# Interface swaps in a minibinder against a Desulfonatronum pyridoxamine 5'-phosphate oxidase family protein

The binder covers a surface of strands, loops and helical segments on a pyridoxamine 5'-phosphate oxidase family protein from Desulfonatronum. Nonpolar side chains lie there among charged groups and accessible backbone. All structures and binding effects described here are computed predictions, not measurements.

Target sequence: MHDAIRALIQNEQSCVLATSQDNRPHTSLMGFAPSDLCTTFFMATYRNTNKFANLQTNPEVSLLLDDRGMQPEQDRRETKALTVHGRAEILEDPEQCRAVADSLRRRLPHLQDFLNGPDIAFIAVQAADFLLLQGPTEAIFETADPSDP

Starting design, a 92-residue minibinder: GKIKKSEFKLLQEQRRIIRKILRDRPPPLDPPMRKELKSALTFADIMMDFSDDIKNPGFFNPEALSDPQRRAFRSAIRYARSVLREVEREDR

Modelled complex:
Amino acid sequence: MHDAIRALIQNEQSCVLATSQDNRPHTSLMGFAPSDLCTTFFMATYRNTNKFANLQTNPEVSLLLDDRGMQPEQDRRETKALTVHGRAEILEDPEQCRAVADSLRRRLPHLQDFLNGPDIAFIAVQAADFLLLQGPTEAIFETADPSDP
Amino acid sequence: GKIKKSEFKLLQEQRRIIRKILRDRPPPLDPPMRKELKSALTFADIMMDFSDDIKNPGFFNPEALSDPQRRAFRSAIRYARSVLREVEREDR
């Protein structure tokens, strides 16, 4: 994985998640924790939401990450935006859910009241590919290694 | 109890203030403080988004959050308040 893609994933705490059903897209703001190889994105959502309903019938998703809020003023032209295409899985195994909740707590330490709710579902987004745009002219495209966890 | 309109407005205002601080203050904003502001903003953004995405958004009922959901929403308010107070103390 290109170092700039890995650094953006490791340094950002939230992303836009795009879900859809019947050609109706929905976007939402999600906190996430990446897997060690940055090819899986772990997230949590309330079950009584439109995004969760979309995921129950359509696992195809896209993620958008950027660093606009973290760039120093003089380095605005160094802004990075990453689009990730992938598939979401709603996690049902309690051990996996506990591990994901722990990863999310470490990354977002004040989310315990959210993560401990009885109506929380955990999801894993497996990346298929990455498109990084850096500044006005640079684009880097990579496919995820299908053997990566 | 239910989340009040004033609590939604408060979290929205806290988000706006945090975004302005992160955007407008040049380095060197203390790196641990910037991390805390980013974390508070992320929590606020997540809770506002979930509050808007509860099923049947066309029926205006922002107070239909469950007890655990209301608790999490108020935690986002408290955390943002704590971080903003710390920023004010460092500014004097």

Binder helix 2 supplies most of the starting interface. Its F43, I46, M47 and F50 meet a largely nonpolar area that includes target M30, Y46, L111 and F114. Binder D49 and D53 form salt bridges with target K51, while K38 reaches target N11, E12 and M70. Helix 3 runs past target D113, F114 and P118.

Each mutant is built on and compared with the template, meaning the best design so far. Residues belong to the binder unless marked as the target's.

(1) Q69D+R78L diminishes predicted affinity relative to the template. Q69 in helix 3 hydrogen-bonds to target N48 and D119, whereas the shorter aspartate bonds to target Y46 instead. L78 gives up the arginine's salt bridge to target D113. The swaps make the binder more negative beside an acidic part of the target, which may contribute to the decline. Neither is kept.

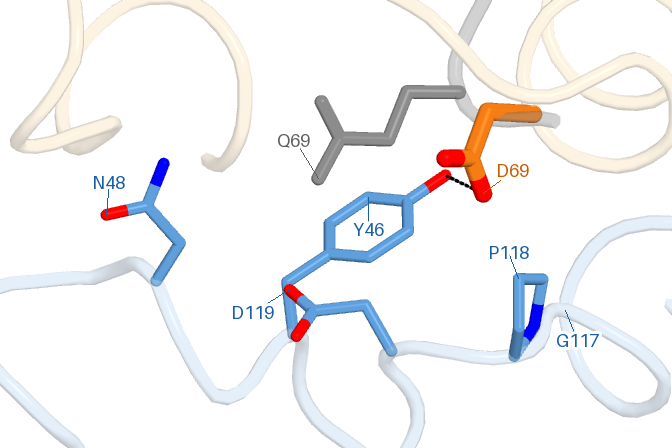
Q69D near target Y46, N48 and D119, with the old side chain in gray, the new one in orange and target residues in blue. Each close-up shows one of several predicted models, with close polar atoms joined by dashes; only those that persist from model to model count as bonds in the text.

(2) In the D53E+R71Q mutant, modeled binding is about as strong as in the template. E53 in helix 2 preserves the salt bridge to target K51 and the hydrogen bond to target H26, although some bonding to target N50 goes. Position 71 only grazes target D113 with either side chain. The site at 53 appears to accommodate a longer acid, but the template is unchanged.

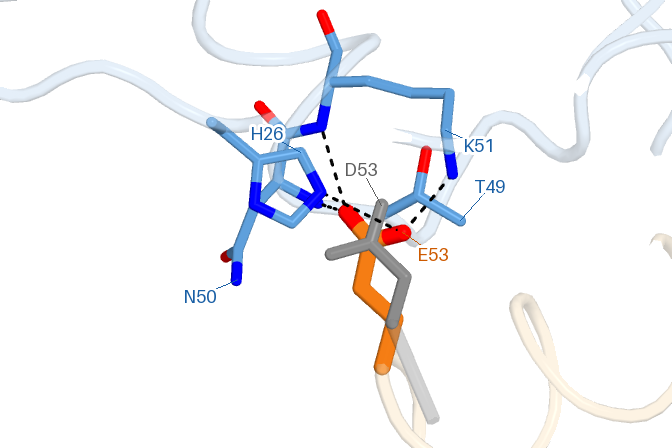
D53E with target H26, T49, N50 and K51.

(3) Introducing P27W+F50E gives an improvement in predicted binding. Loop position 27 has no lasting target contact before or after. In helix 2, E50 loses the phenylalanine's packing against target M30 and T49, but hydrogen-bonds to target T45 and the backbone of target Y46 and pairs with target K51. These polar groups may suit a smaller, polar neighbor better than an aromatic ring, though neither swap is tested alone. This mutant becomes the template.

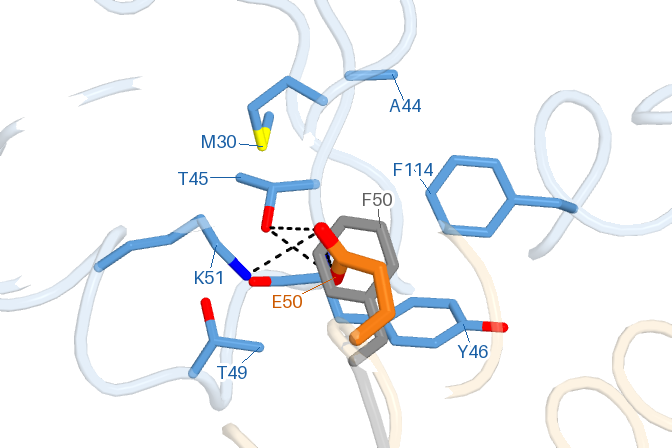
F50E among target M30, T45, Y46, K51 and F114.

(4) As for F43G+A72L, the binder ends up binding far worse in the model. F43 in helix 2 rests against target L108, H110 and L111, and glycine leaves almost none of that packing. Glycine also tends to destabilize helices. L72 in helix 3 still meets target D113 and F114, but nearby P68 and Q69 lose contacts with target P118 and N48, respectively. Lost packing and crowding could both contribute, and the pair is dropped.

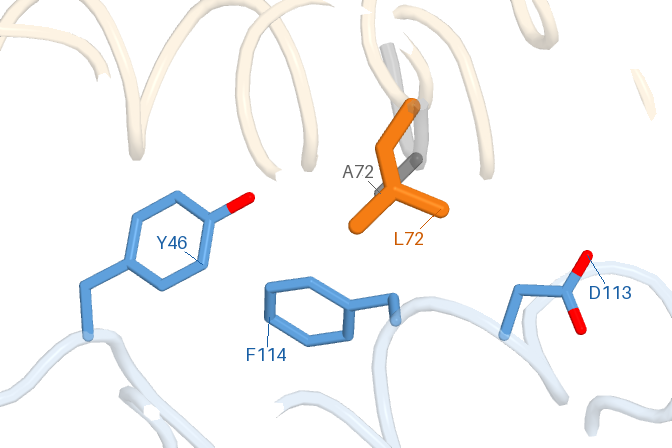
A72L beside target Y46, D113 and F114.

(5) With L22Q+S66P, computed binding to the target gets worse. L22 in helix 1 lightly brushes target P72, as loop residue S66 does target D119, and neither replacement holds a steady contact. Q69 also loses its hydrogen bond to target N48. Proline may reshape the approach to helix 3, but the small direct changes explain little. The template stands.

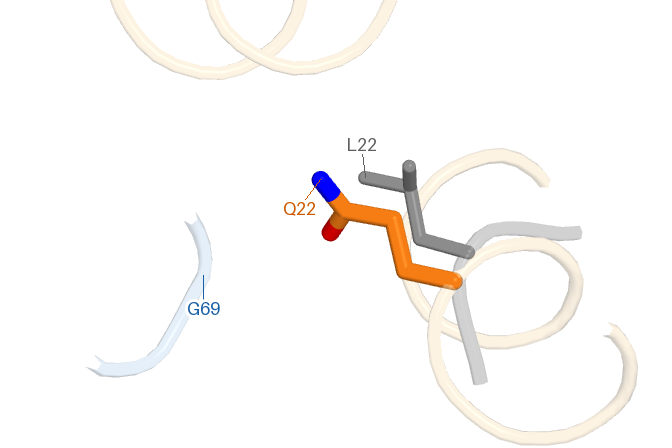
L22Q shown with target G69.

(6) F43Y+D45S roughly retains the template's predicted affinity. Tyrosine keeps a ring against target H110 and L111 and adds a hydrogen bond to the backbone of that histidine. Also in helix 2, S45 largely withdraws from target L29, which the aspartate contacts. The swaps may each be neutral or may offset one another, and neither is carried forward.

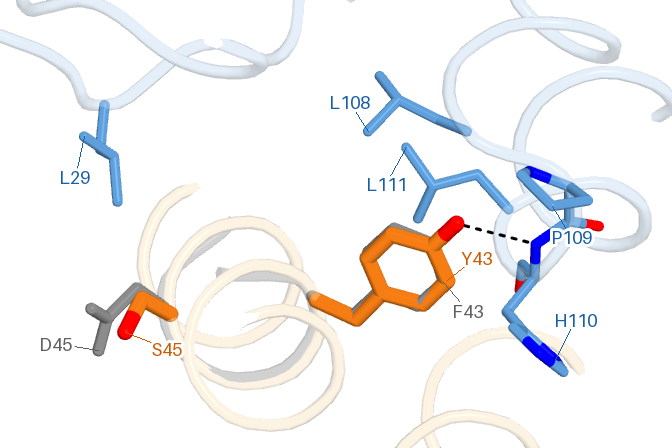
F43Y+D45S with target L29, L108, H110 and L111.

(7) In the S39I+I46V mutant, the predicted association is stronger than in the template. Both swaps lie in helix 2. S39 only skims target H110, while isoleucine settles against target P109. The smaller V46 keeps target M30 and exchanges target G31 and L111 for target F114. Elsewhere, R34 and K38 gain hydrogen bonds to the backbone of target M70 and N11, respectively, although D24 comes near the like-charged target E73. A better nonpolar fit along the helix is a plausible cause, and both swaps enter the template.

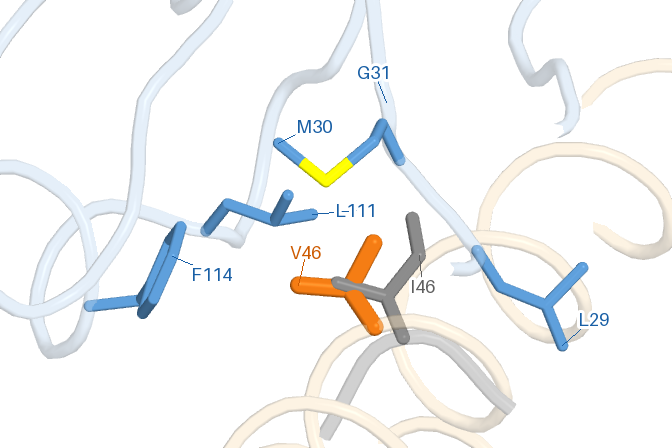
I46V among target M30, G31, L111 and F114.

(8) Introducing K35R+K38Y brings a decline in expected binding. R35 in helix 2 gains only glancing contact with target N11 and Q13. Y38 stays against target M70 and bonds to target E12, but the lysine's bond to the backbone of target N11 disappears, as does that of R34 to target M70. The ring's new contacts apparently fail to compensate, and the swaps are discarded.

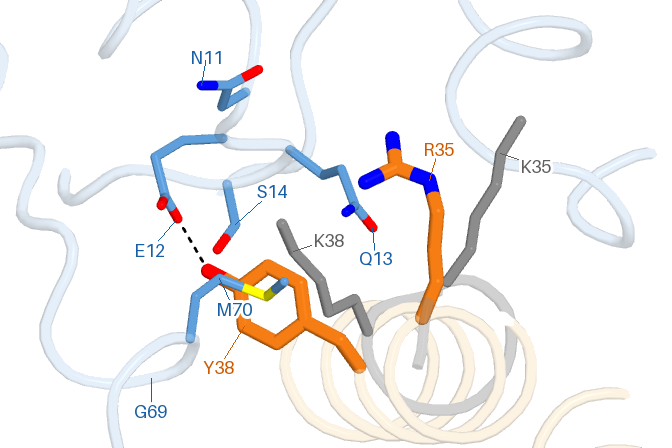
K35R+K38Y near target N11, E12, Q13 and M70.

(9) As for D24R+K38Y, the binder is predicted to bind worse. R24 in helix 1 removes the close approach of like charges at target E73 but forms no salt bridge in its place. Y38 again trades target N11 for target E12, and R34 again releases the backbone of target M70. The repetition casts suspicion on the tyrosine, and the template is retained.

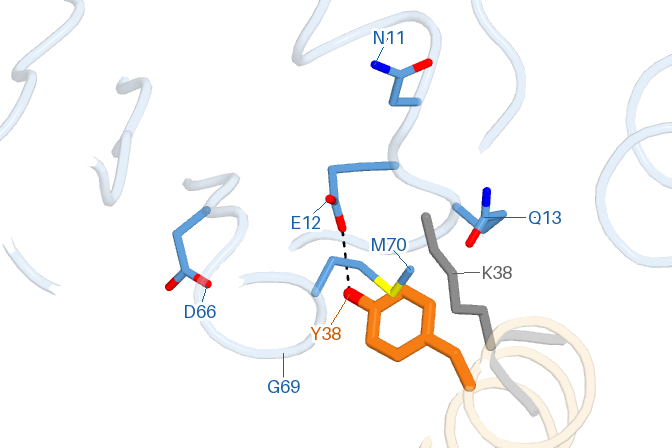
K38Y with target N11, E12, Q13, G69 and M70.

(10) With F8E+D24R, modeled binding gets much worse. Neither new side chain in helix 1 holds a target contact, nor does the original F8. Farther away, M47, K55 and S75 lose packing against target Y46, N48 and D113, respectively. Contacts at the swapped positions do not explain so large a drop, which could reflect a change in the binder's own fold. The pair is not kept.

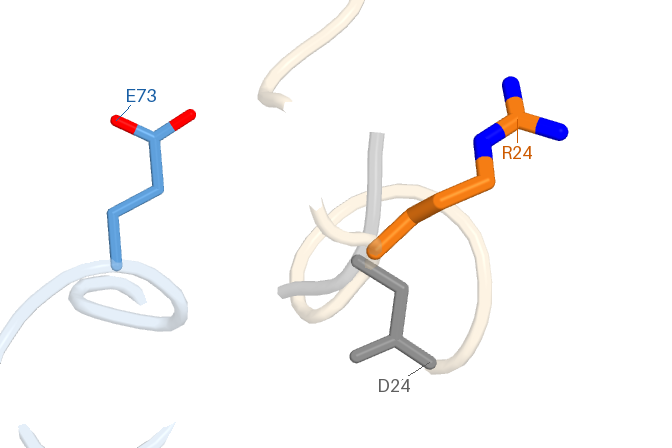
D24R shown with target E73.

(11) A72L+D91I lowers computed affinity relative to the template. Position 91, at the end of helix 3, stays clear of the target. L72 touches target D113 and F114 just as alanine does, yet V46, M47 and P68 lose their packing with target M30, Y46 and P118, respectively. The larger side chain may prop the surfaces apart. The template keeps A72 and D91.

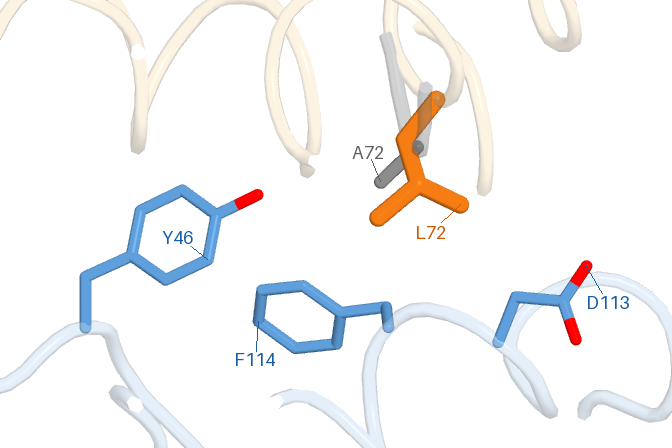
A72L next to target Y46, D113 and F114.

(12) In the K38P+D53N mutant, predicted binding is far weaker than in the template. P38 still touches target M70 but loses the hydrogen bond to target N11, and proline is liable to distort helix 2. N53 keeps a hydrogen bond to target H26 but, being neutral, cannot form the salt bridge with target K51. Either change could be costly, and both are set aside.

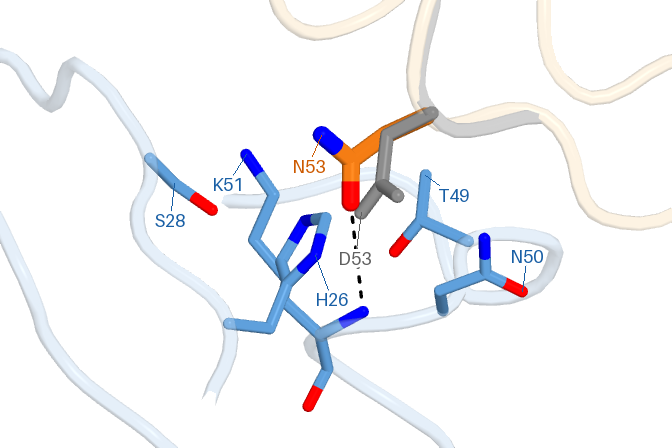
D53N among target H26, T49, N50 and K51.

(13) Introducing K38Y+N56Q produces a decline in modeled binding. Loop residue Q56 gains only a faint contact with target N50. Y38 lies against target Q13, G69 and M70, and the backbone bonds to target N11 and M70 are again lost. Similar declines with different partner swaps suggest that tyrosine serves this site less well than lysine. The template does not change.

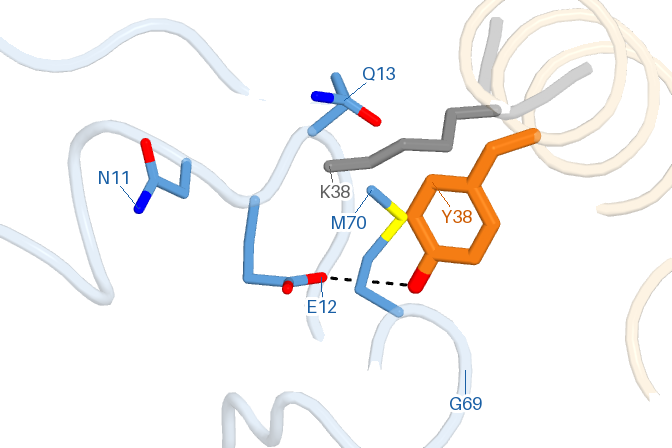
K38Y beside target N11, E12, Q13, G69 and M70.

(14) As for D53Y+K55S, the binder ends up with weaker predicted binding. Y53 abandons the aspartate's network with target H26, N50 and K51 and merely brushes target N48. In the adjoining loop, S55 loses the backbone hydrogen bond to target N48 and most of the lysine's packing. A bulky, uncharged ring seems poorly matched to this polar site, although the serine may share the cost. Neither swap is adopted.

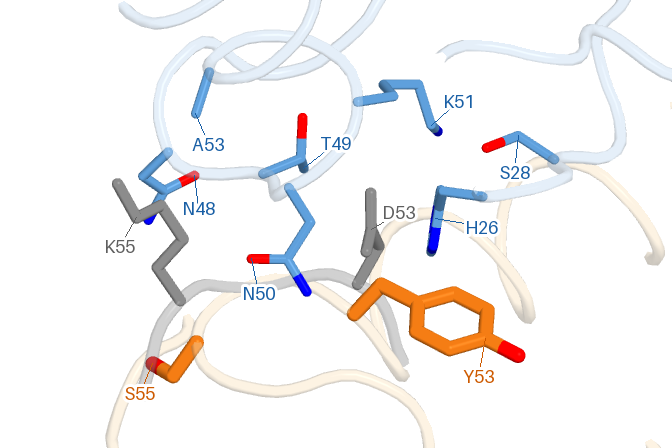
D53Y+K55S with target H26, N48, T49, N50 and K51.

(15) With F43K+V46A, predicted binding gets far worse. In the template, F43 covers target H110 and L111, and V46 covers target M30 and F114. The mutant cannot be placed reliably on the target, so its contacts are unknown. Adding a charge and trimming a side chain probably undermine the nonpolar face of helix 2. The template stays.

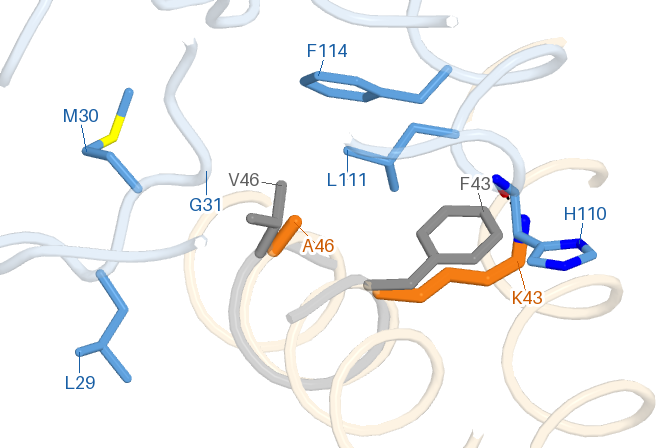
F43K+V46A shown with target M30, H110, L111 and F114.

(16) E50S+K55Q leaves expected affinity about level with the template. S50 touches target Y46 but lacks the glutamate's hydrogen bonds and its salt bridge to target K51. Q55 lets go of target N48, T49 and N50. These losses do not account for a neutral result, and they caution against crediting the gain in mutant 3 to the glutamate's specific bonds. E50 and K55 remain in the template.

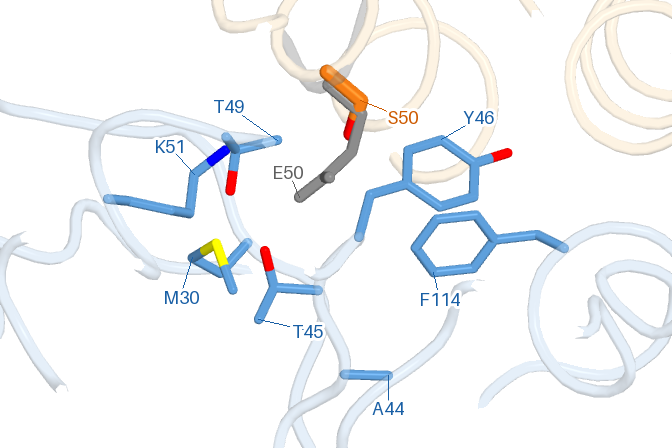
E50S among target T45, Y46, K51 and F114.

(17) In the M47L+A72L mutant, the computed association is much weaker than in the template. M47 in helix 2 spans target Y46 and F114, whereas the branched leucine scarcely reaches the latter. L72 keeps the alanine's partners, but I39, V46 and P68 separate from target P109, M30 and P118, respectively. Shorter reach at 47 may compound excess bulk at 72, and the pair is rejected.

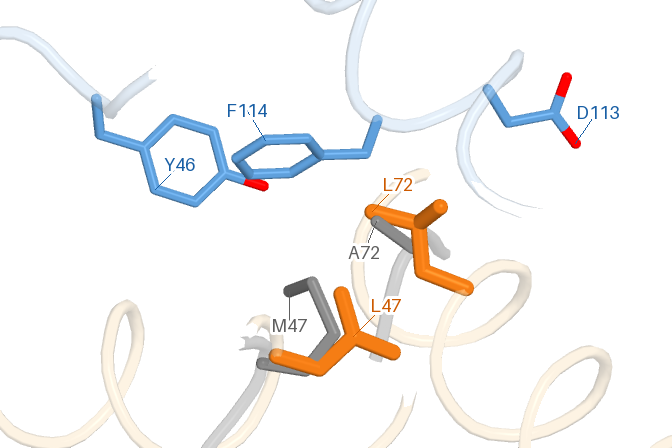
M47L+A72L near target Y46, D113 and F114.

(18) Introducing R15Y+F43W gives a large decline in predicted binding. Position 15 in helix 1 has no stable target contact in either form. W43 keeps target L111 but moves from target H110 to target F114, while R34 and K38 lose their bonds to the target backbone. The larger ring may shift the seating of helix 2, though an indirect effect of Y15 is not excluded. Neither swap is kept.

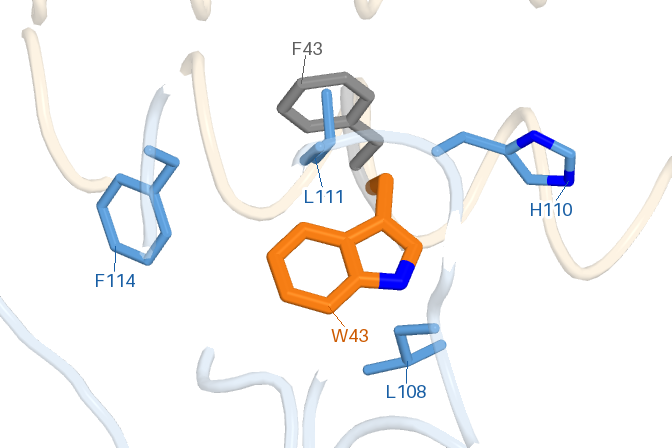
F43W with target L108, H110, L111 and F114.

The best design overall is mutant 7, which carries P27W+S39I+I46V+F50E. It is predicted to bind far better than the starting design, and its interface is modeled with confidence.

Final sequence: GKIKKSEFKLLQEQRRIIRKILRDRPWPLDPPMRKELKIALTFADVMMDESDDIKNPGFFNPEALSDPQRRAFRSAIRYARSVLREVEREDR

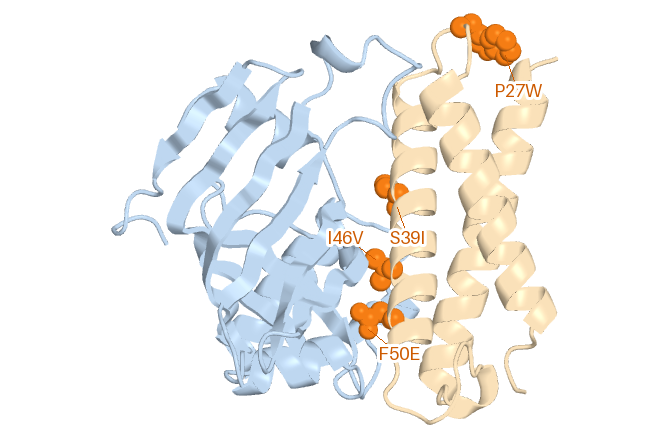
The whole final complex, with the target in pale blue, the binder in pale orange and the side chains changed from the start as orange spheres.

The predictions favor a closely fitted nonpolar face on helix 2. In the best design, I39 meets target P109, V46 meets target M30 and F114, and the flexible M47 reaches target Y46 and F114. Position 43 appears to need a phenylalanine or tyrosine ring against target H110 and L111. On helix 3, the small A72 is favored opposite target D113 and F114.

Around this face, the models favor polar groups matched to the target's side chains and backbone. Position 53 does best as aspartate or glutamate beside target H26, N50 and K51, and the unvaried D49 pairs with the same lysine. Position 50 accepts a polar residue, with no clear need for charge. K38 and R34 hydrogen-bond to the target backbone, and Q69 links target N48 and D119.

Weaker predicted binding accompanies glycine, lysine or tryptophan at 43, alanine at 46, leucine at 47 or 72, tyrosine or proline at 38, loss of the acid at 53, and a more negative helix 3. The computed drop with F8E+D24R shows that positions with little target contact also call for care. Because all swaps come in pairs, these preferences are inferences, best supported where the result recurs, as with K38Y and A72L.